User: The target is mycothiol-dependent maleylpyruvate isomerase metal-binding domain-containing protein, from Actinomycetes.

Target sequence: MARAAESAVDIVRGIGPDAFDECTPCPELKVGALLNHLIFLTGVRGHAAGLKQAPQAQNEVTEGHAFIAEPDWAEAYAARSAATAAVWSAPEAWVGETALTGSGRMPARFIGGIVLGEWLLHGWDLAVATGQKLNVDDELAAVLYEDIAGKAEMARQYGVFGPEVSVSPTAPLFDRALGMAGRDPSWKRPAA

Starting minibinder: SKEMEKILEESIEALRQVFKGNEKGVKKHEAILRRIYEKWKSGELTQEQAIGLFILLVPYVHV

A model of the two together, with the target as the first chain:
């Protein structure tokens, strides 16, 4: 968790407001909107979910909040992301049930895997959209691969993931995880 | 049931916040959520399966 958070934060720190209108691999989300989503999920809801705290409309910022409009927003995200990683470093975060994006409860291991995917999949989306390289070591890639593999069939069958992108069995394991999640590892920003 | 309807509406509202100002993105993802709901209602999906798919779609967004 901590290395995934650090990798995502490194990418986020490399993005300025001039890039917010750039396309990403998520066709309906530009860089700025995807950043805002990532900050909320990994900096607010992921943290609360690890503490077993249900969504609280009165006392919690919402996904509608413009995090990327705040002063020093990238460093604020760095702090939020580190706090989330610290919560998920504790064994108790992974036990029982918790909620992420509403009142629906799922096993904490399922939710923790989603938080990992938010850092790494959307971290990659932002990296390729902004000309950066996301650092994912082999151990981290293997954890992501196993998590995605456990979800991929259902996710595709019901339209949550796009069609699997074929990736060579000899390709880096992270690229294979991207393909299972419907992402093309060779994706490039459209030319002007 | 009331619980599943509540969870569906919570998921739709979250997607509206993600795609604020992008009606195409909202409609695309809302349609996915409603299809999952109907599959649960028909008995094809268990409640746990449907909740898992709702929770998975919102954070990952369709690519």

Reply: All structures and outcomes here are computed, and none reflects a binding measurement.

User: What happens with the binder substitutions Ile32Thr and Leu53Trp?

Reply: This candidate is expected to be a weaker binder. In helix 2, position 32 trades target Gly159 for Tyr158. In helix 3, Trp53 keeps leucine's contacts with target Met154, Tyr158 and Val160 and adds Ala155, but binder Glu44 loses its hydrogen bond to Tyr158. The large ring may crowd this patch, though either substitution could be responsible. The starting design remains the template.

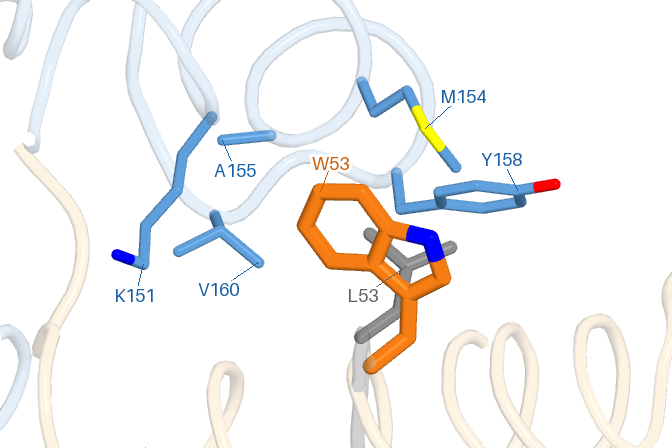
Leu53Trp near target Met154, Tyr158 and Val160, with the old side chain gray, the new one orange and target residues blue. The close-ups each come from a single predicted structure, whose polar contacts are dashed; only those that persist from model to model count as bonds in the text.

User: What about Ser11His, in helix 1?

Reply: It is expected to make a stronger binder. Serine has no steady target contact, whereas histidine packs against target Thr101 and hydrogen-bonds to it, backbone included. The longer polar side chain probably bridges a gap that serine cannot. This candidate becomes the template.

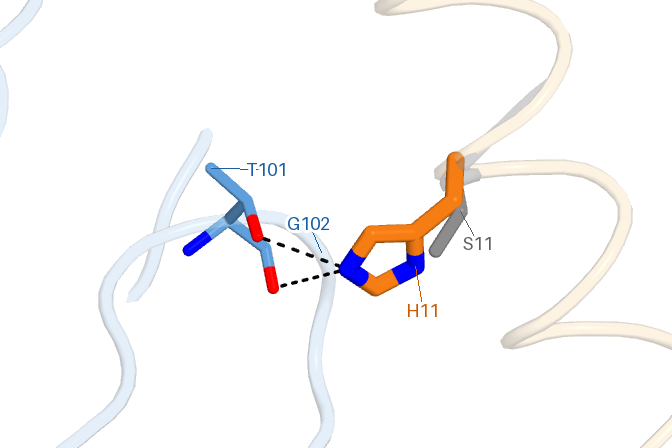
Ser11His beside target Thr101 and Gly102.

User: And Glu48Pro?

Reply: Predicted binding is about the same. Glutamate rests against target Met106, which proline only grazes, so that contact seems dispensable. Proline may be tolerated because it sits near the start of helix 3. The template keeps glutamate.

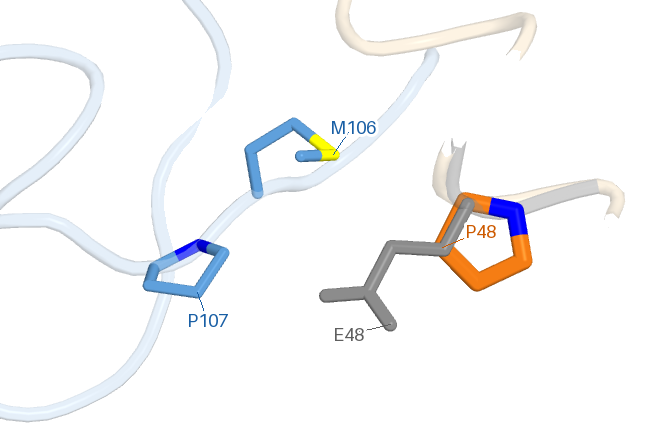
Glu48Pro beside target Met106 and Pro107.

User: How do Leu53Tyr and Leu56Lys fare together?

Reply: A much weaker binder is expected. Tyr53 loses target Val160. Lys56 keeps leucine's target neighbors, Phe110, Ile114 and Lys151, but brings a positive charge next to two hydrophobic side chains and another lysine. That mismatch is a plausible cause, although its effect is not isolated. Both leucines stay.

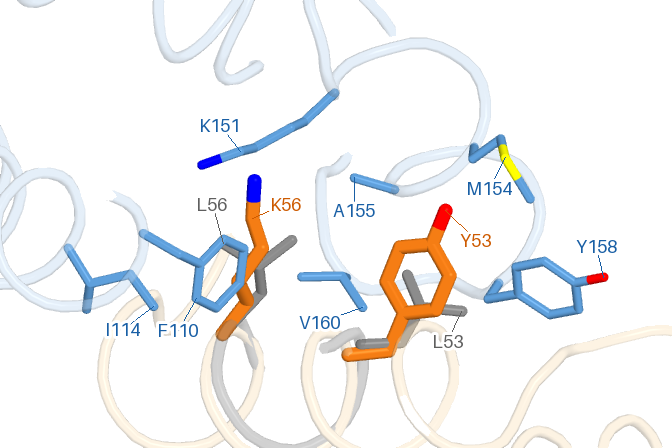
Leu56Lys and Leu53Tyr near target Phe110, Ile114, Lys151 and Tyr158.

User: What does Val63Leu do at the binder's C-terminus?

Reply: The expected result is a weaker binder. Valine nestles against target Cys26, Gly182 and Arg183, while leucine only brushes Pro25, Pro27 and Gly182. Binder Lys28 also loses its salt bridge to target Glu28. Valine's compact shape seems to fit these loops better, and it stays.

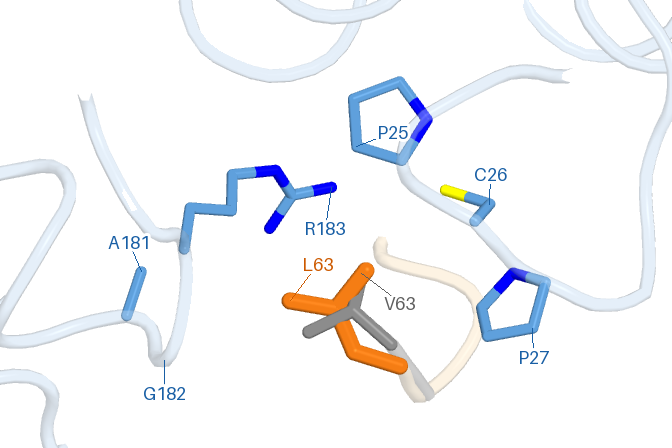
Val63Leu between target Pro25 to Pro27 and Ala181 to Arg183.

User: And Gly52Met, in helix 3?

Reply: The candidate is expected to bind about as well as the template. Methionine packs against target Met106, Phe110 and Met154, where glycine makes little contact. However, binder Ile55 loses target Leu100 and Phe110, which may cancel the gain. It is not carried forward.

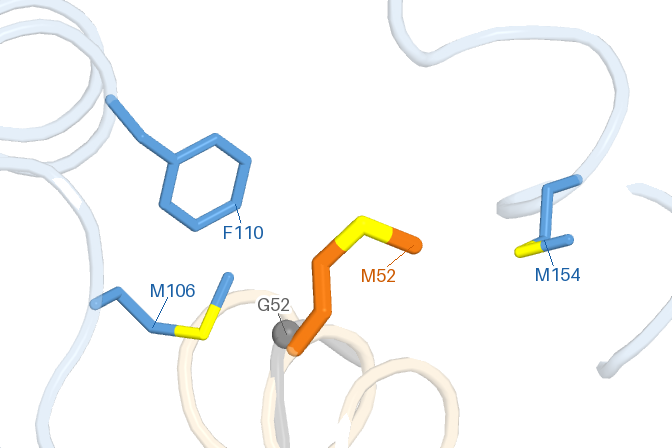
Gly52Met among target Met106, Phe110 and Met154.

User: What comes of Glu10Lys with Val63Ile?

Reply: The pair is expected to give a far weaker binder. Glu10 in helix 1 hydrogen-bonds to target Ser103, including its backbone. Lysine, whose side chain cannot accept hydrogen bonds, retains only packing with target Gly102. Ile63 keeps target Arg183 but loses Cys26 and Gly182. Either loss could matter, and the template is unchanged.

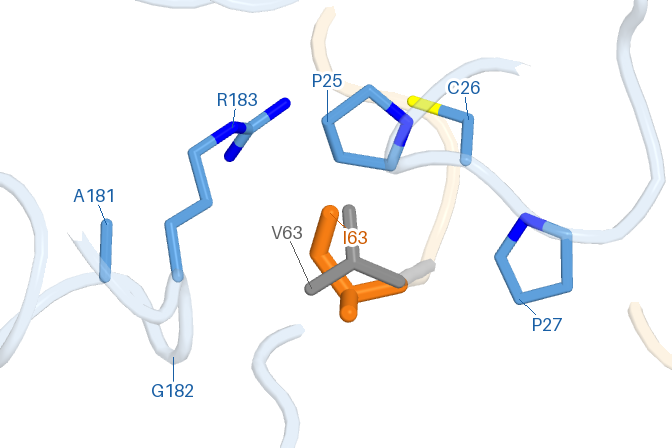
Val63Ile near target Cys26, Gly182 and Arg183.

User: How about Lys6Ile and Phe19Leu, both in helix 1?

Reply: Expect a weaker binder, so neither is kept. Position 6 skims target Ser103 before and after, and Leu19 meets target Glu28 and Leu29 just as phenylalanine does. These contacts do not explain the decline.

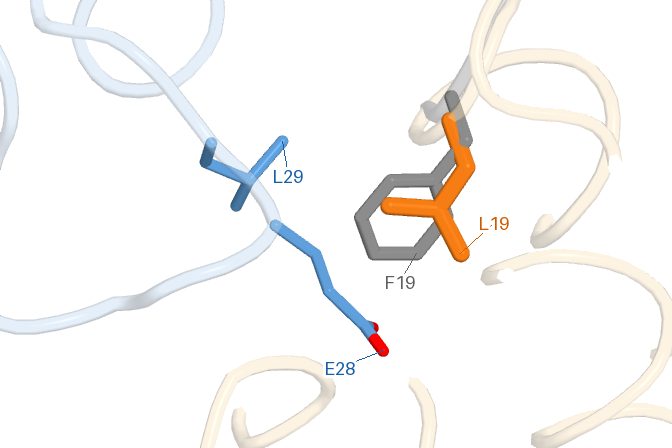
Phe19Leu against target Glu28 and Leu29.

User: What if Leu45Ile is paired with Ile55Arg?

Reply: That candidate is expected to be a weaker binder. Loop residue 45 still touches target Tyr158. In helix 3, Arg55 forms hydrogen bonds with target Thr101 and Gly104 but gives up isoleucine's packing against Leu100, Phe110 and Ile111. A long, charged side chain may be hard to accommodate beside that hydrophobic patch. Both substitutions are dropped.

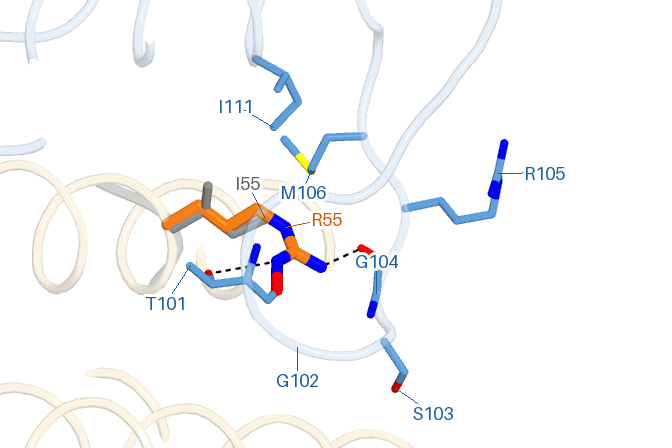
Ile55Arg near target Thr101, Gly104 and Ile111.

User: And Phe19Trp with Ile36Leu?

Reply: Here the prediction is a weaker binder. Trp19 reaches the same target residues, Glu28 and Leu29, and Leu36 in helix 2 packs more firmly against target Tyr158. Binder Lys28 loses its salt bridge to target Glu28, perhaps disturbed by the larger ring. The template stands.

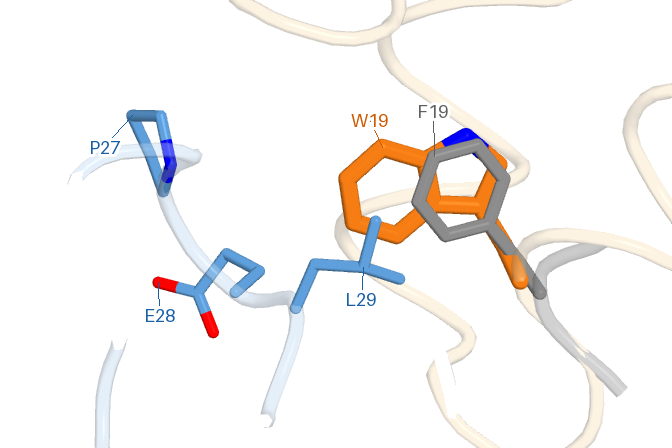
Phe19Trp beside target Pro27, Glu28 and Leu29.

User: What do Val18Tyr and His62Phe do?

Reply: Together they are expected to yield a weaker binder. Tyr18 in helix 1 gains target Phe40 and Leu41 but loses Leu29, and tail residue 62 moves from target Gly162 to Phe161. The salt bridge from binder Lys28 disappears too. The rings may shift the fit more than they improve packing, and neither is adopted.

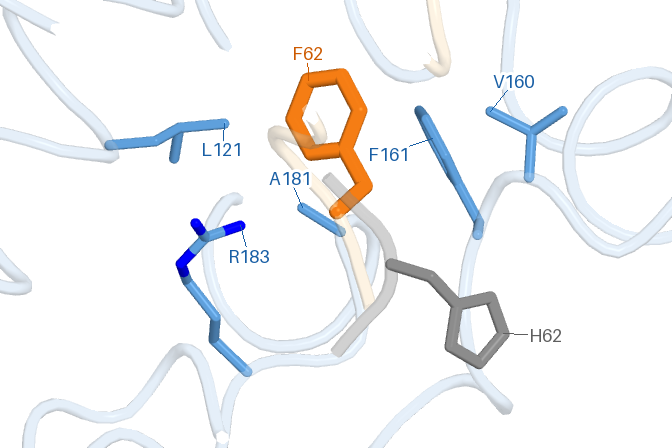
His62Phe near target Phe161 and Arg183, with the old binder overlaid on the new pose.

User: How does the combination of His29Val and Val61Gln turn out?

Reply: It is expected to be a weaker binder than the template, which stays. Position 29 in helix 2 loses only a faint contact with target Glu28. In the tail, Gln61 hydrogen-bonds to target Ile114 and Arg183 but abandons valine's packing against Cys26 and Leu29. The polar contacts may not repay that loss.

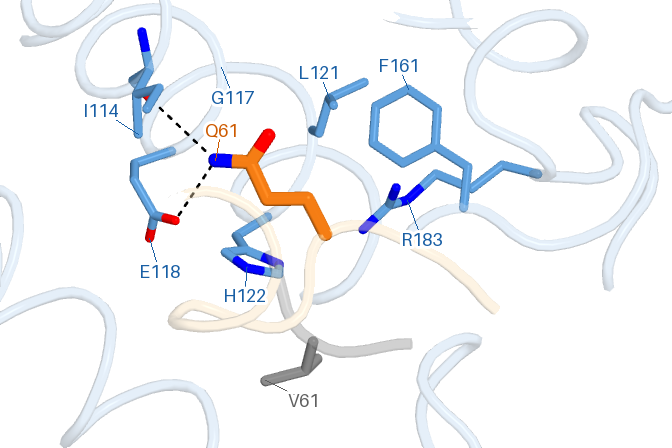
Val61Gln near target Ile114, Glu118 and Arg183, with the old binder overlaid on the new pose.

User: What about Leu53Val and Tyr60Ile?

Reply: The candidate is expected to be a much weaker binder and is set aside. Val53 no longer reaches target Val160. At the end of helix 3, Tyr60 lies against target Ile114, Gly117, Glu118, Leu121 and Phe161, and hydrogen-bonds to the backbone of Gly113 and Ile114. Isoleucine retains only the Phe161 packing and its own backbone bonds to target Glu118 and His122. Vacating that pocket is probably costly, though Val53 may contribute.

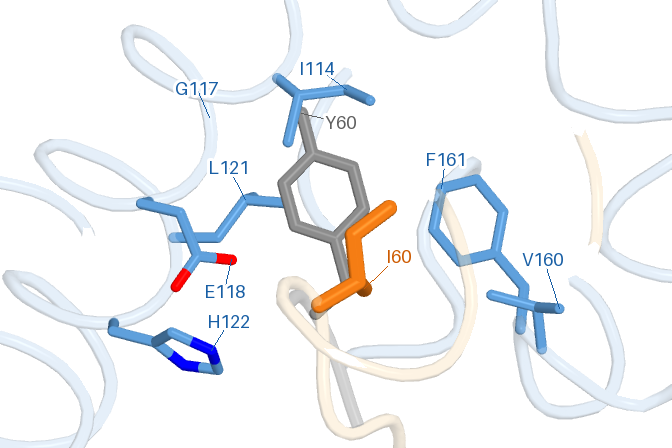
Tyr60Ile among target Ile114, Glu118, Leu121 and Phe161.

User: And Gln49Ser with Phe54Met, in helix 3?

Reply: No real change in binding is expected. Serine largely gives up glutamine's contact with target Met154, and methionine loses phenylalanine's light touch on target Thr101. Both contacts appear peripheral, and the template stays as it is.

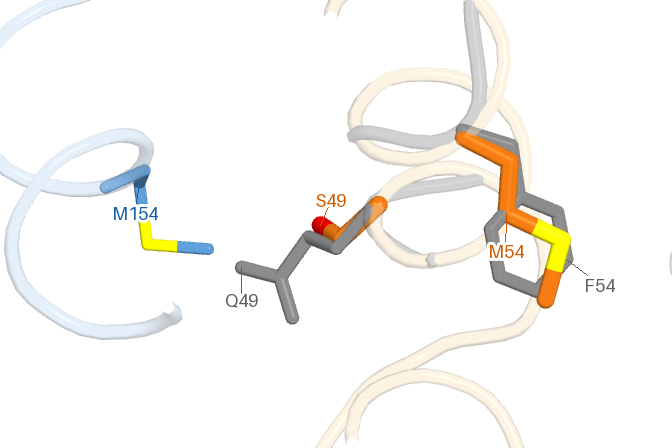
Gln49Ser and Phe54Met, with target Met154.

User: What is the effect of Ala14Ser and Val63Glu?

Reply: A weaker binder is expected from them. Position 14 in helix 1 remains at the fringe of target Glu63. The binder's new glutamate touches target Pro27, leaving Cys26, Gly182 and Arg183 and forming no salt bridge. As with leucine and isoleucine, valine's fit seems to be lost. Neither substitution is retained.

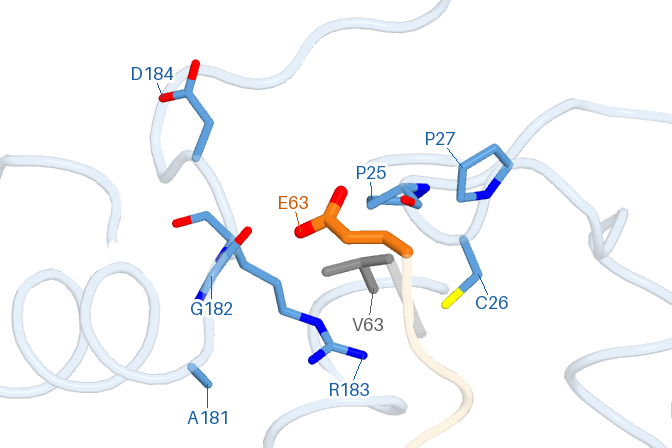
Val63Glu near target Pro27 and Arg183.

User: How do Val26Phe and Ile55Ala do?

Reply: This candidate is expected to be a stronger binder. Position 26 in helix 2 has no steady target contact either way. Ala55 only brushes target Thr101, Phe110, Ile111 and Ile114, so isoleucine's packing is not essential. Meanwhile, binder Lys24 gains a salt bridge to target Glu28, and binder His62 a hydrogen bond to the backbone of target Pro25. Alanine may let the binder settle differently, or phenylalanine may adjust its fold, but their effects cannot be separated. Both enter the template.

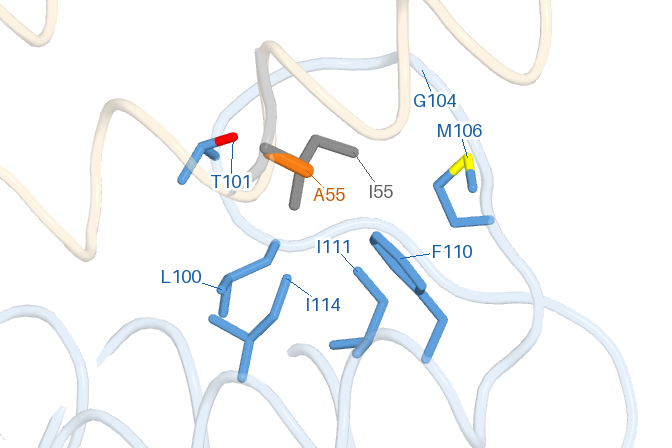
Ile55Ala near target Leu100, Thr101, Phe110 and Ile111.

User: Which design is best overall?

Reply: The one carrying Ser11His, Val26Phe and Ile55Ala. It has a confidently predicted interface and is expected to be a much stronger binder than the starting design.

Its sequence: SKEMEKILEEHIEALRQVFKGNEKGFKKHEAILRRIYEKWKSGELTQEQAIGLFALLVPYVHV

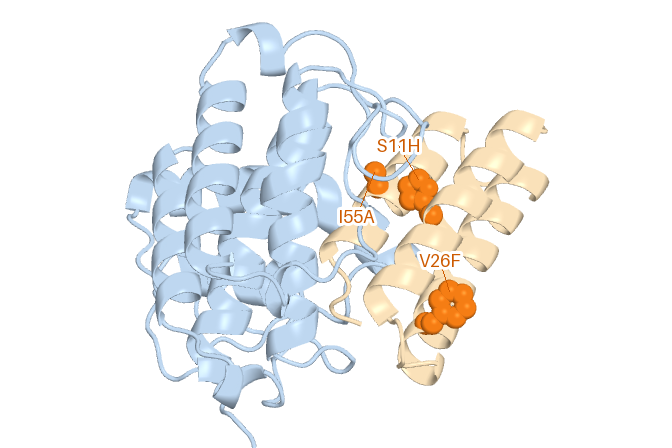
The whole final complex, with the target pale blue, the binder pale orange and the substituted side chains as orange spheres.

User: What does this target want from a binder?

Reply: The predictions favor hydrogen-bonding side chains along the target's Thr101 to Ser103 loop: binder Glu10 and His11, the latter being the only gain traced to a single substitution. Binder Lys24 and Lys28 complement target Glu28, with Phe19 packed alongside.

The favored hydrophobic face has binder Leu53 against target Met154, Tyr158 and Val160, and Leu56 against Phe110 and Ile114. Binder Pro59 and Tyr60 anchor it through packing and backbone bonds to target His37 and His122, with the tyrosine now lying against Leu121, Val160, Phe161 and Ala181. Compact valines suit binder positions 61 and 63, and alanine works at 55, at least alongside Phe26.

The predictions argue against positive charge at binder positions 10, 55 and 56, resizing Leu53 or Phe19, losing the ring at 60, and enlarging Val63. Apart from Val63Leu, those warnings rest on paired substitutions, so individual blame remains uncertain.